The chemical problem at this site was one of mixed character: strands presenting greasy valines and open backbone groups, bordered by long, charged side chains. A binder had to cover the nonpolar surface while accommodating the polar groups around it. The target was a DUF3489 domain-containing protein from an uncultured Roseobacter sp., and the binder was a nanobody.

Target sequence: MTITHSSNQRTGVSGRARARPTRQAELRKLLARKSGASIAQIQKTFGWQPHTVRAAISAQRKSGSVIVRSKTDKGSMYRIVEESGSQ

Starting nanobody: QVQLQESGGGLVQAGGSLRLSCAASGNLSGLYQWGWYRQAPGKEREFVASIDRSGIIDYADSVKGRFTISRDNAKNTVYLQMNSLKPEDTAVYYCAVVEKSPYRPGYFKPYWGQGTQVTVSS

Here is the predicted structure of the unmutated complex.
Amino acid sequence: MTITHSSNQRTGVSGRARARPTRQAELRKLLARKSGASIAQIQKTFGWQPHTVRAAISAQRKSGSVIVRSKTDKGSMYRIVEESGSQ
Amino acid sequence: QVQLQESGGGLVQAGGSLRLSCAASGNLSGLYQWGWYRQAPGKEREFVASIDRSGIIDYADSVKGRFTISRDNAKNTVYLQMNSLKPEDTAVYYCAVVEKSPYRPGYFKPYWGQGTQVTVSS
Repeated sequence: MTITHSSNQRTGVSGRARARPTRQAELRKLLARKSGASIAQIQKTFGWQPHTVRAAISAQRKSGSVIVRSKTDKGSMYRIVEESGSQ
Repeated sequence: QVQLQESGGGLVQAGGSLRLSCAASGNLSGLYQWGWYRQAPGKEREFVASIDRSGIIDYADSVKGRFTISRDNAKNTVYLQMNSLKPEDTAVYYCAVVEKSPYRPGYFKPYWGQGTQVTVSS
């Protein structure tokens, strides 16, 4: 279970301020670039282990995003080609 | 331009099986990834399975071990074999394909079918 900071970090109260983007929101932005991102690039950007990166990509798919994996000469790249229908 | 036609949905009892098909037609030269998604009433669309041009397959955790995605290149058709069906699998199932653009390098375009209803009764 991921525990957020402090017991006062319940939702609803801080939503008006310019809240820091969630890790998933940051990842979504990275994957939405035309170049996408490799596992290694995501690891470097977020400081994650490879298995954490794969789990995070899986979570993007679970929310309904269409993600492609393409091979390049630098390895596999992941890219969101359609976000979930919630926008 | 790609047209997709899903088939094989229906009503089945829990524990049963169905096989969905998605036949692609039109200009198929750029197809890169094939997938299945589903949407239950009142829920967001969710990923089910995908297979890419290299044969790499991914599944949602909720269907691993029960569902199998496959392709028949000669028929331009992707399949979803659904075994051990549960009431929670009830949804409209959509086929999606992703085209890699022949005109804009690095650009991808998704296409969607109309959906086929799967209903699993207890």

Numbering runs sequentially along each chain, without an antibody scheme. All structures and binding effects here were predicted rather than measured, and they could be mistaken.

In the starting model, the nanobody's CDR3 and framework covered target V66, V68 and V81, CDR1 hydrogen-bonded to the strand backbone, and CDR2 faced target R61 and R69. Each design was built on, and compared with, the best so far, called the current lead.

## Design 1: V98Y

This CDR3 swap was predicted to be severely damaging. Binder V98 had rested against target V68 and V81, whereas the tyrosine version could not be placed reliably on the target. A large phenolic ring probably did not fit the space between those valines.

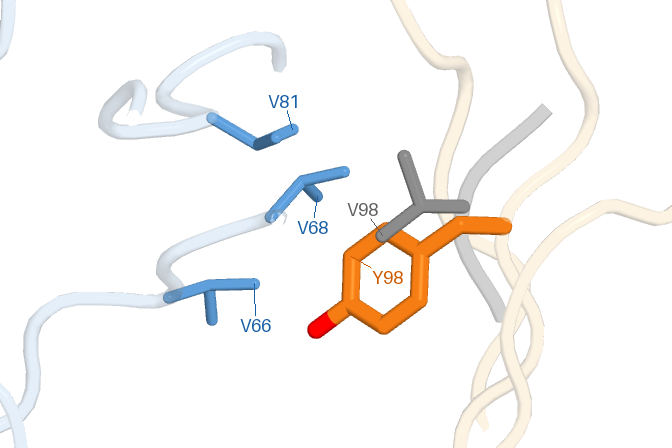
V98Y near target V66, V68 and V81, with the old side chain gray, the new one orange and target residues blue. In every panel, a dashed line is a polar contact in that particular model; the text counts only contacts that most of the models share.

## Design 2: D52W

The prediction for D52W in CDR2 was also severely damaging. The aspartate had formed a salt bridge with target R69, and no dependable complex emerged with tryptophan. Lost charge pairing, added bulk or both could have been responsible.

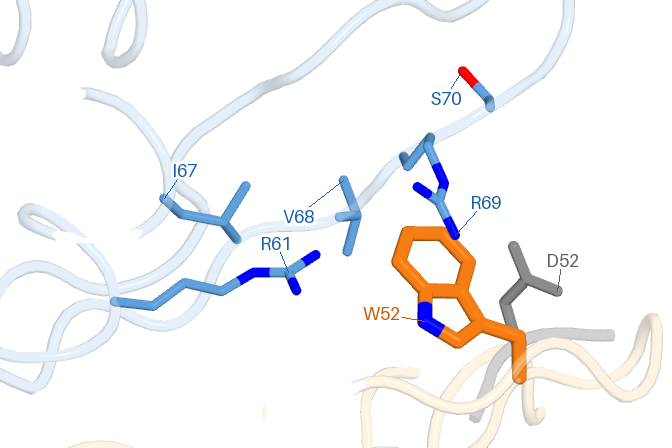
D52W near target R61 and the I67 to S70 stretch.

## Design 3: G106I

Isoleucine at this CDR3 position was predicted to be tolerated, with no real change. Both residues hydrogen-bonded to target R79 through the binder's backbone, which likely explains why adding a side chain mattered little. Glycine stayed.

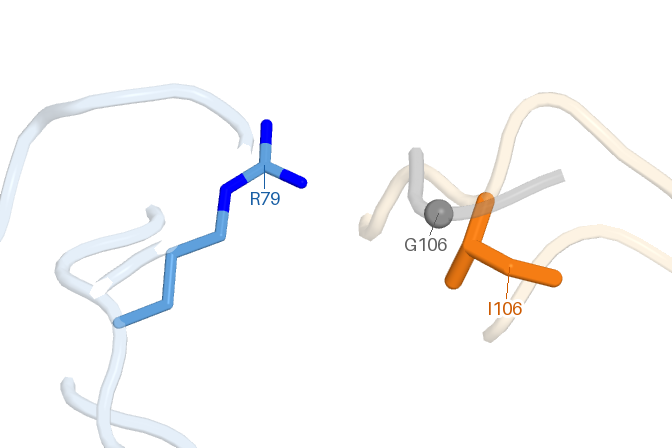
G106I beside target R79.

## Design 4: D58R/V98A/P110H

Together these swaps were predicted to be highly damaging. The original residues had supplied a salt bridge to target R61, cover for V68 and V81, and contact with E82, respectively. The variant's placement was uncertain. Arginine facing arginine and an underfilled valine patch were plausible problems, but neither was isolated.

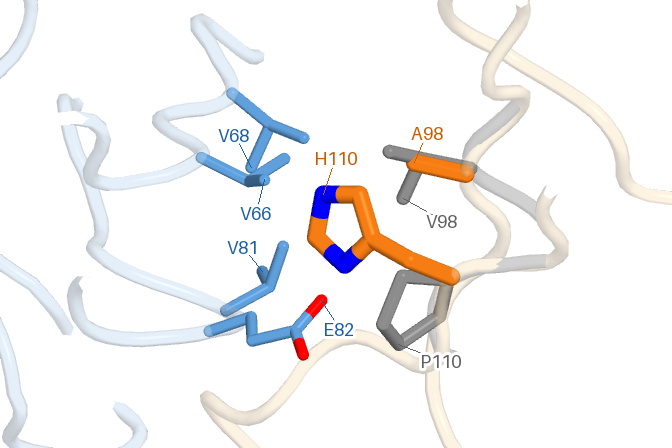
P110H and V98A laid onto the earlier design's pose, near target V66, V68, V81 and E82.

## Design 5: P110V

P110V, in CDR3, was predicted to be advantageous and became the current lead. Valine leaned against target E82 as proline had, while binder Y32 picked up contact with target V68. Releasing proline's backbone constraint may have let the nanobody settle differently, though the local contacts alone did not explain the gain.

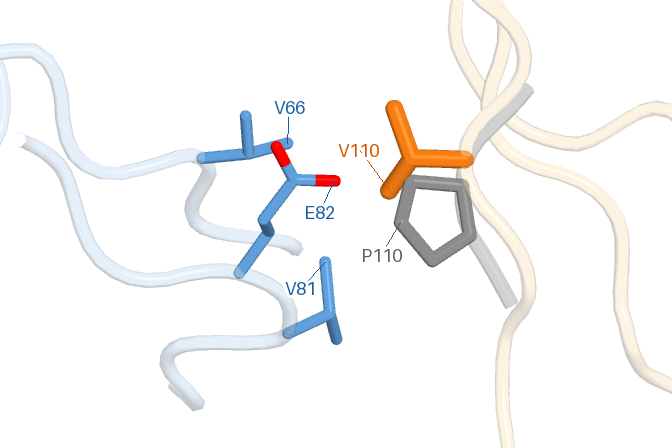
P110V near target V66, V81 and E82.

## Design 6: Y32W/V98G/G106Y

This trio came out as severely damaging in the prediction. Binder Y32 had touched target V68 and bonded to the R69 backbone, V98 had covered the valines, and G106 had bonded to R79. No trustworthy arrangement remained. Stripping the side chain from position 98 could have left a cavity, although either new ring might also have interfered.

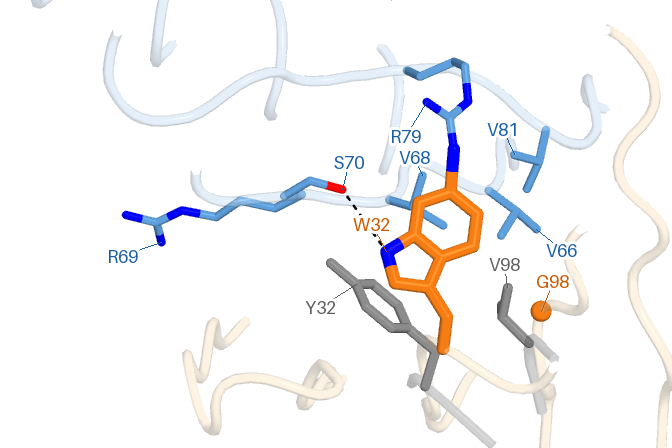
Y32W and V98G near target V66, V68, R69, S70, R79 and V81.

## Design 7: Q33Y/V98L/F108Y

The combination was predicted to be damaging. In CDR1, Y33 still touched target V68 but lost glutamine's hydrogen bond to the I67 backbone. Binder L98 retained both valine contacts, while Y108 in CDR3 kept target V81 and traded V68 for R79.

The salt bridge from binder D52 to target R69 also disappeared. New contacts from binder E46 and I56 to target K62 and K71 apparently did not make up for the polar losses.

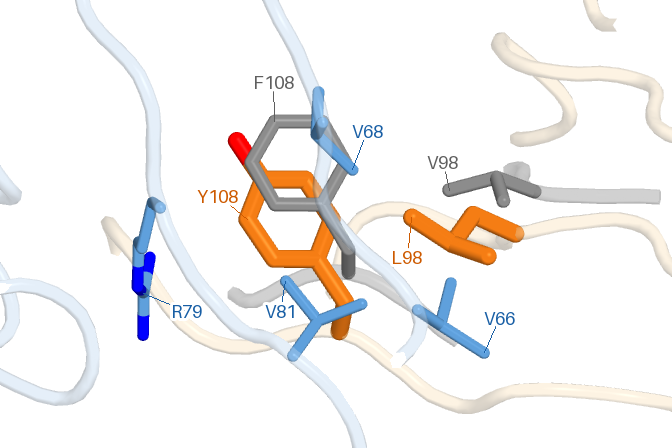
V98L and F108Y near target V66, V68, R79 and V81.

## Design 8: Q33Y/Y107H/V110D

These swaps were predicted to be very damaging. Binder Q33 had bonded to the target strand, Y107 in CDR3 had lain against target K34, and V110 against E82. The new complex was too uncertain to read. Aspartate might have repelled E82, and tyrosine could not reproduce glutamine's amide, but their shares of the loss were unknown.

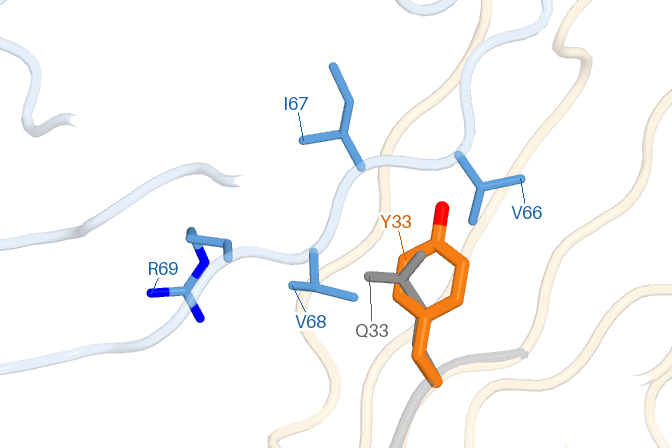
Q33Y laid onto the earlier design's pose, near target V66 to R69.

## Design 9: V98L/G106N/Y107L

A damaging effect was predicted for this set. Binder L98 reached target V66 as well as V68 and V81, and N106 preserved the backbone bond to R79. L107 left target K34 and only grazed R79.

Elsewhere, binder D52 lost its salt bridge to target R69, R45 lost its bridge to E82, and W112 lost its packing against E82. Both leucine-98 designs thus broke the D52 pairing, hinting that a longer side chain shifted the interface, although leucine was never tried alone.

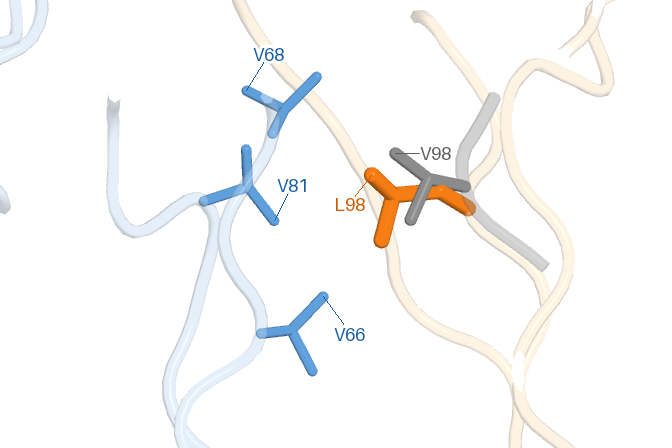
V98L against target V66, V68 and V81.

## Design 10: D58F

This CDR2 swap was predicted to be advantageous, and it joined P110V in the current lead. Aspartate had both touched target R61 and formed a salt bridge with it, while phenylalanine kept only the packing. An aromatic face can suit arginine's flat guanidinium group and aliphatic stem, and that may have been worth more than an ion pair competing with water.

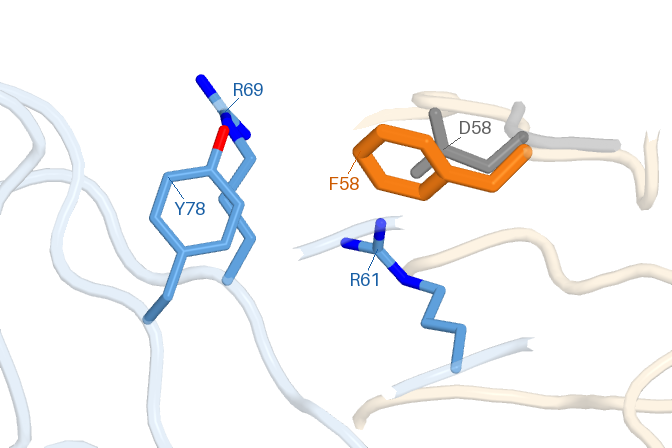
D58F near target R61, R69 and Y78.

## Design 11: Q33S

Shortening this CDR1 residue was predicted to be damaging. Glutamine had bonded to the target's I67 backbone and rested on V68. Serine lost the bond and merely brushed V68, though binder V98 regained contact with target V81. With the tyrosine variants, this suggested that both glutamine's reach and its amide mattered.

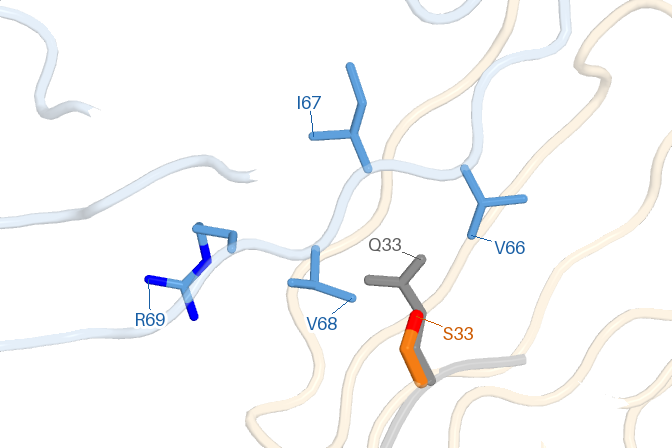
Q33S beside target V66 to R69.

## Design 12: Y107H

On its own, Y107H was predicted to be tolerated, and the lead was unchanged. Tyrosine's contact with target K34 dwindled to a light touch, so it probably contributed little. That pointed toward the other swaps as the trouble in design 8.

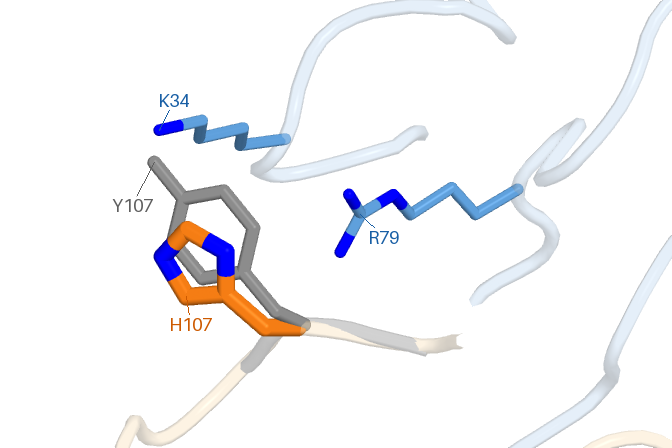
Y107H near target K34 and R79.

## Design 13: P105D

The prediction rated this CDR3 swap as tolerated but neutral, so proline stayed. It had only skimmed target K34, and aspartate made no lasting target contact. A lysine nearby was not enough to produce a salt bridge.

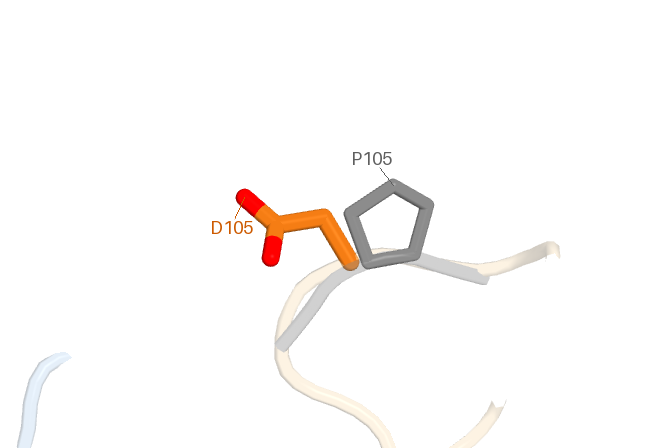
P105D, with no target residue close enough to be drawn.

## Design 14: V110I

V110I was predicted to be tolerated without improving on the lead. Valine had contacted target V66 and E82, whereas isoleucine contacted V66, V81 and E83. The extra carbon seemed to redistribute the packing to no net benefit, and valine remained.

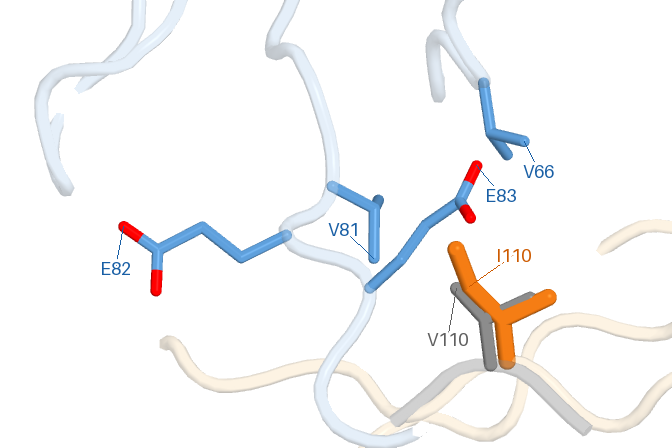
V110I near target V66, V81, E82 and E83.

## Design 15: I56Y/V98W/Y107E

This set was predicted to be heavily damaging. Binder I56 in CDR2, V98 and Y107 had touched target R69, V68 and K34, respectively, and the variant found no credible binding arrangement. Tryptophan at 98 was the natural suspect given tyrosine's result there, but the other swaps could not be cleared.

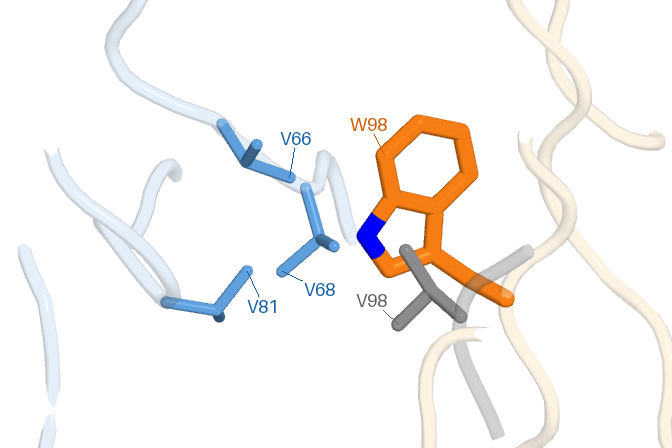
V98W near target V66, V68 and V81.

## Design 16: Y32V/F108Y/V110P

Taken together, these were predicted to be tolerated, about level with the lead, and were not carried forward. Binder V32 gave up tyrosine's packing and backbone bond with target R69, and P110 kept E82 but lost V66. Meanwhile, Y108 added target R79 to its V68 and V81 contacts, and binder V98 reached V81. Gains and losses may have cancelled.

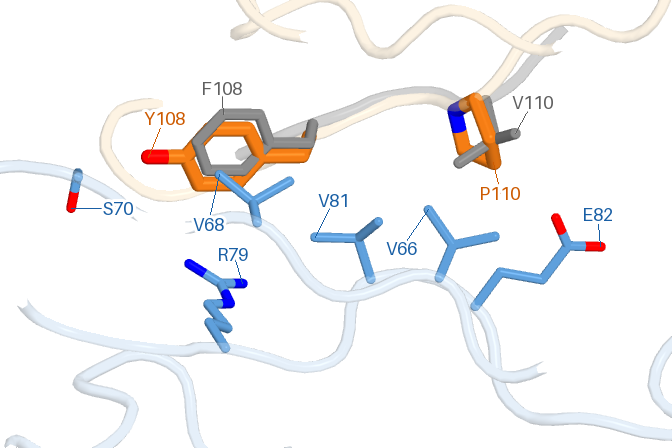
F108Y and V110P near target V66, V68, S70, R79, V81 and E82.

## Design 17: Y32W/S54D/F108Y

This combination was predicted to be advantageous and became the current lead. Binder W32 kept the bond to the target's R69 backbone while its ring lay against V68 and S70. In CDR2, S54 had made no stable contact, but D54 formed a salt bridge with R69. Y108 again added target R79, and V98 again reached V81.

Broader aromatic cover and better charge pairing could both have helped, but no swap was tested alone. The result did suggest that W32 had not by itself caused design 6's loss.

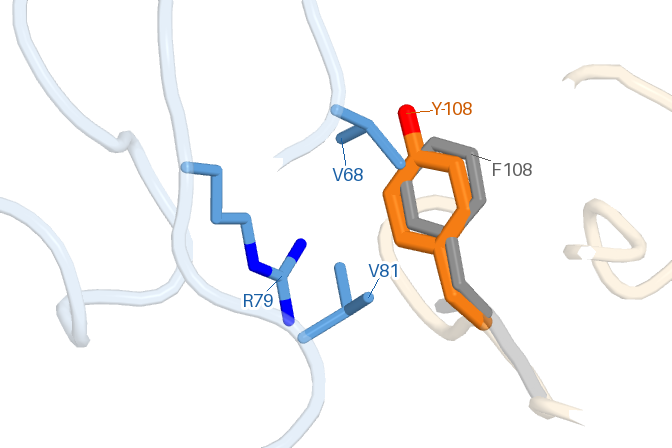
F108Y against target V68, R79 and V81.

## What this target wants

Design 17 was the best overall, carrying Y32W/S54D/D58F/F108Y/P110V. It was predicted to be far better than the start, with a confidently modelled interface.

Final nanobody: QVQLQESGGGLVQAGGSLRLSCAASGNLSGLWQWGWYRQAPGKEREFVASIDRDGIIFYADSVKGRFTISRDNAKNTVYLQMNSLKPEDTAVYYCAVVEKSPYRPGYYKVYWGQGTQVTVSS

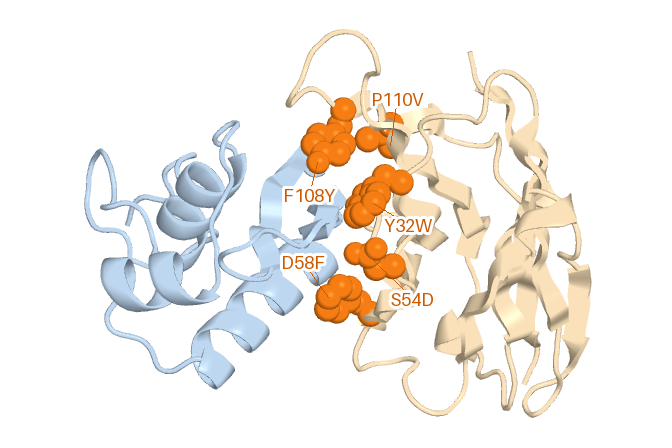
The whole final complex, with the target pale blue, the binder pale orange and side chains that differ from the start as orange spheres.

The predictions favored close nonpolar cover over target V66, V68 and V81. That meant valine at binder 98, an aromatic at 108, and valine or isoleucine at 110, supported by the unvaried framework residues Y37 and W112. Along the target strand, they favored glutamine at binder 33 for the I67 backbone, and the best design placed tryptophan at 32.

The target's arginines suited different partners. R69 was paired with binder aspartates 52 and 54, while R61 was better served by phenylalanine at 58, with framework F47 also against it. Binder R45 and W112 supplied polar contacts to target E82. Positions 105 to 107 accepted the single swaps tried, without gain.

The predictions argued against aromatic bulk at binder 98, replacing D52 with tryptophan, and shortening Q33. Evidence from combined swaps also cautioned against any other size change at 98, tyrosine at 33, arginine at 58 facing target R61, and aspartate at 110 beside target E82.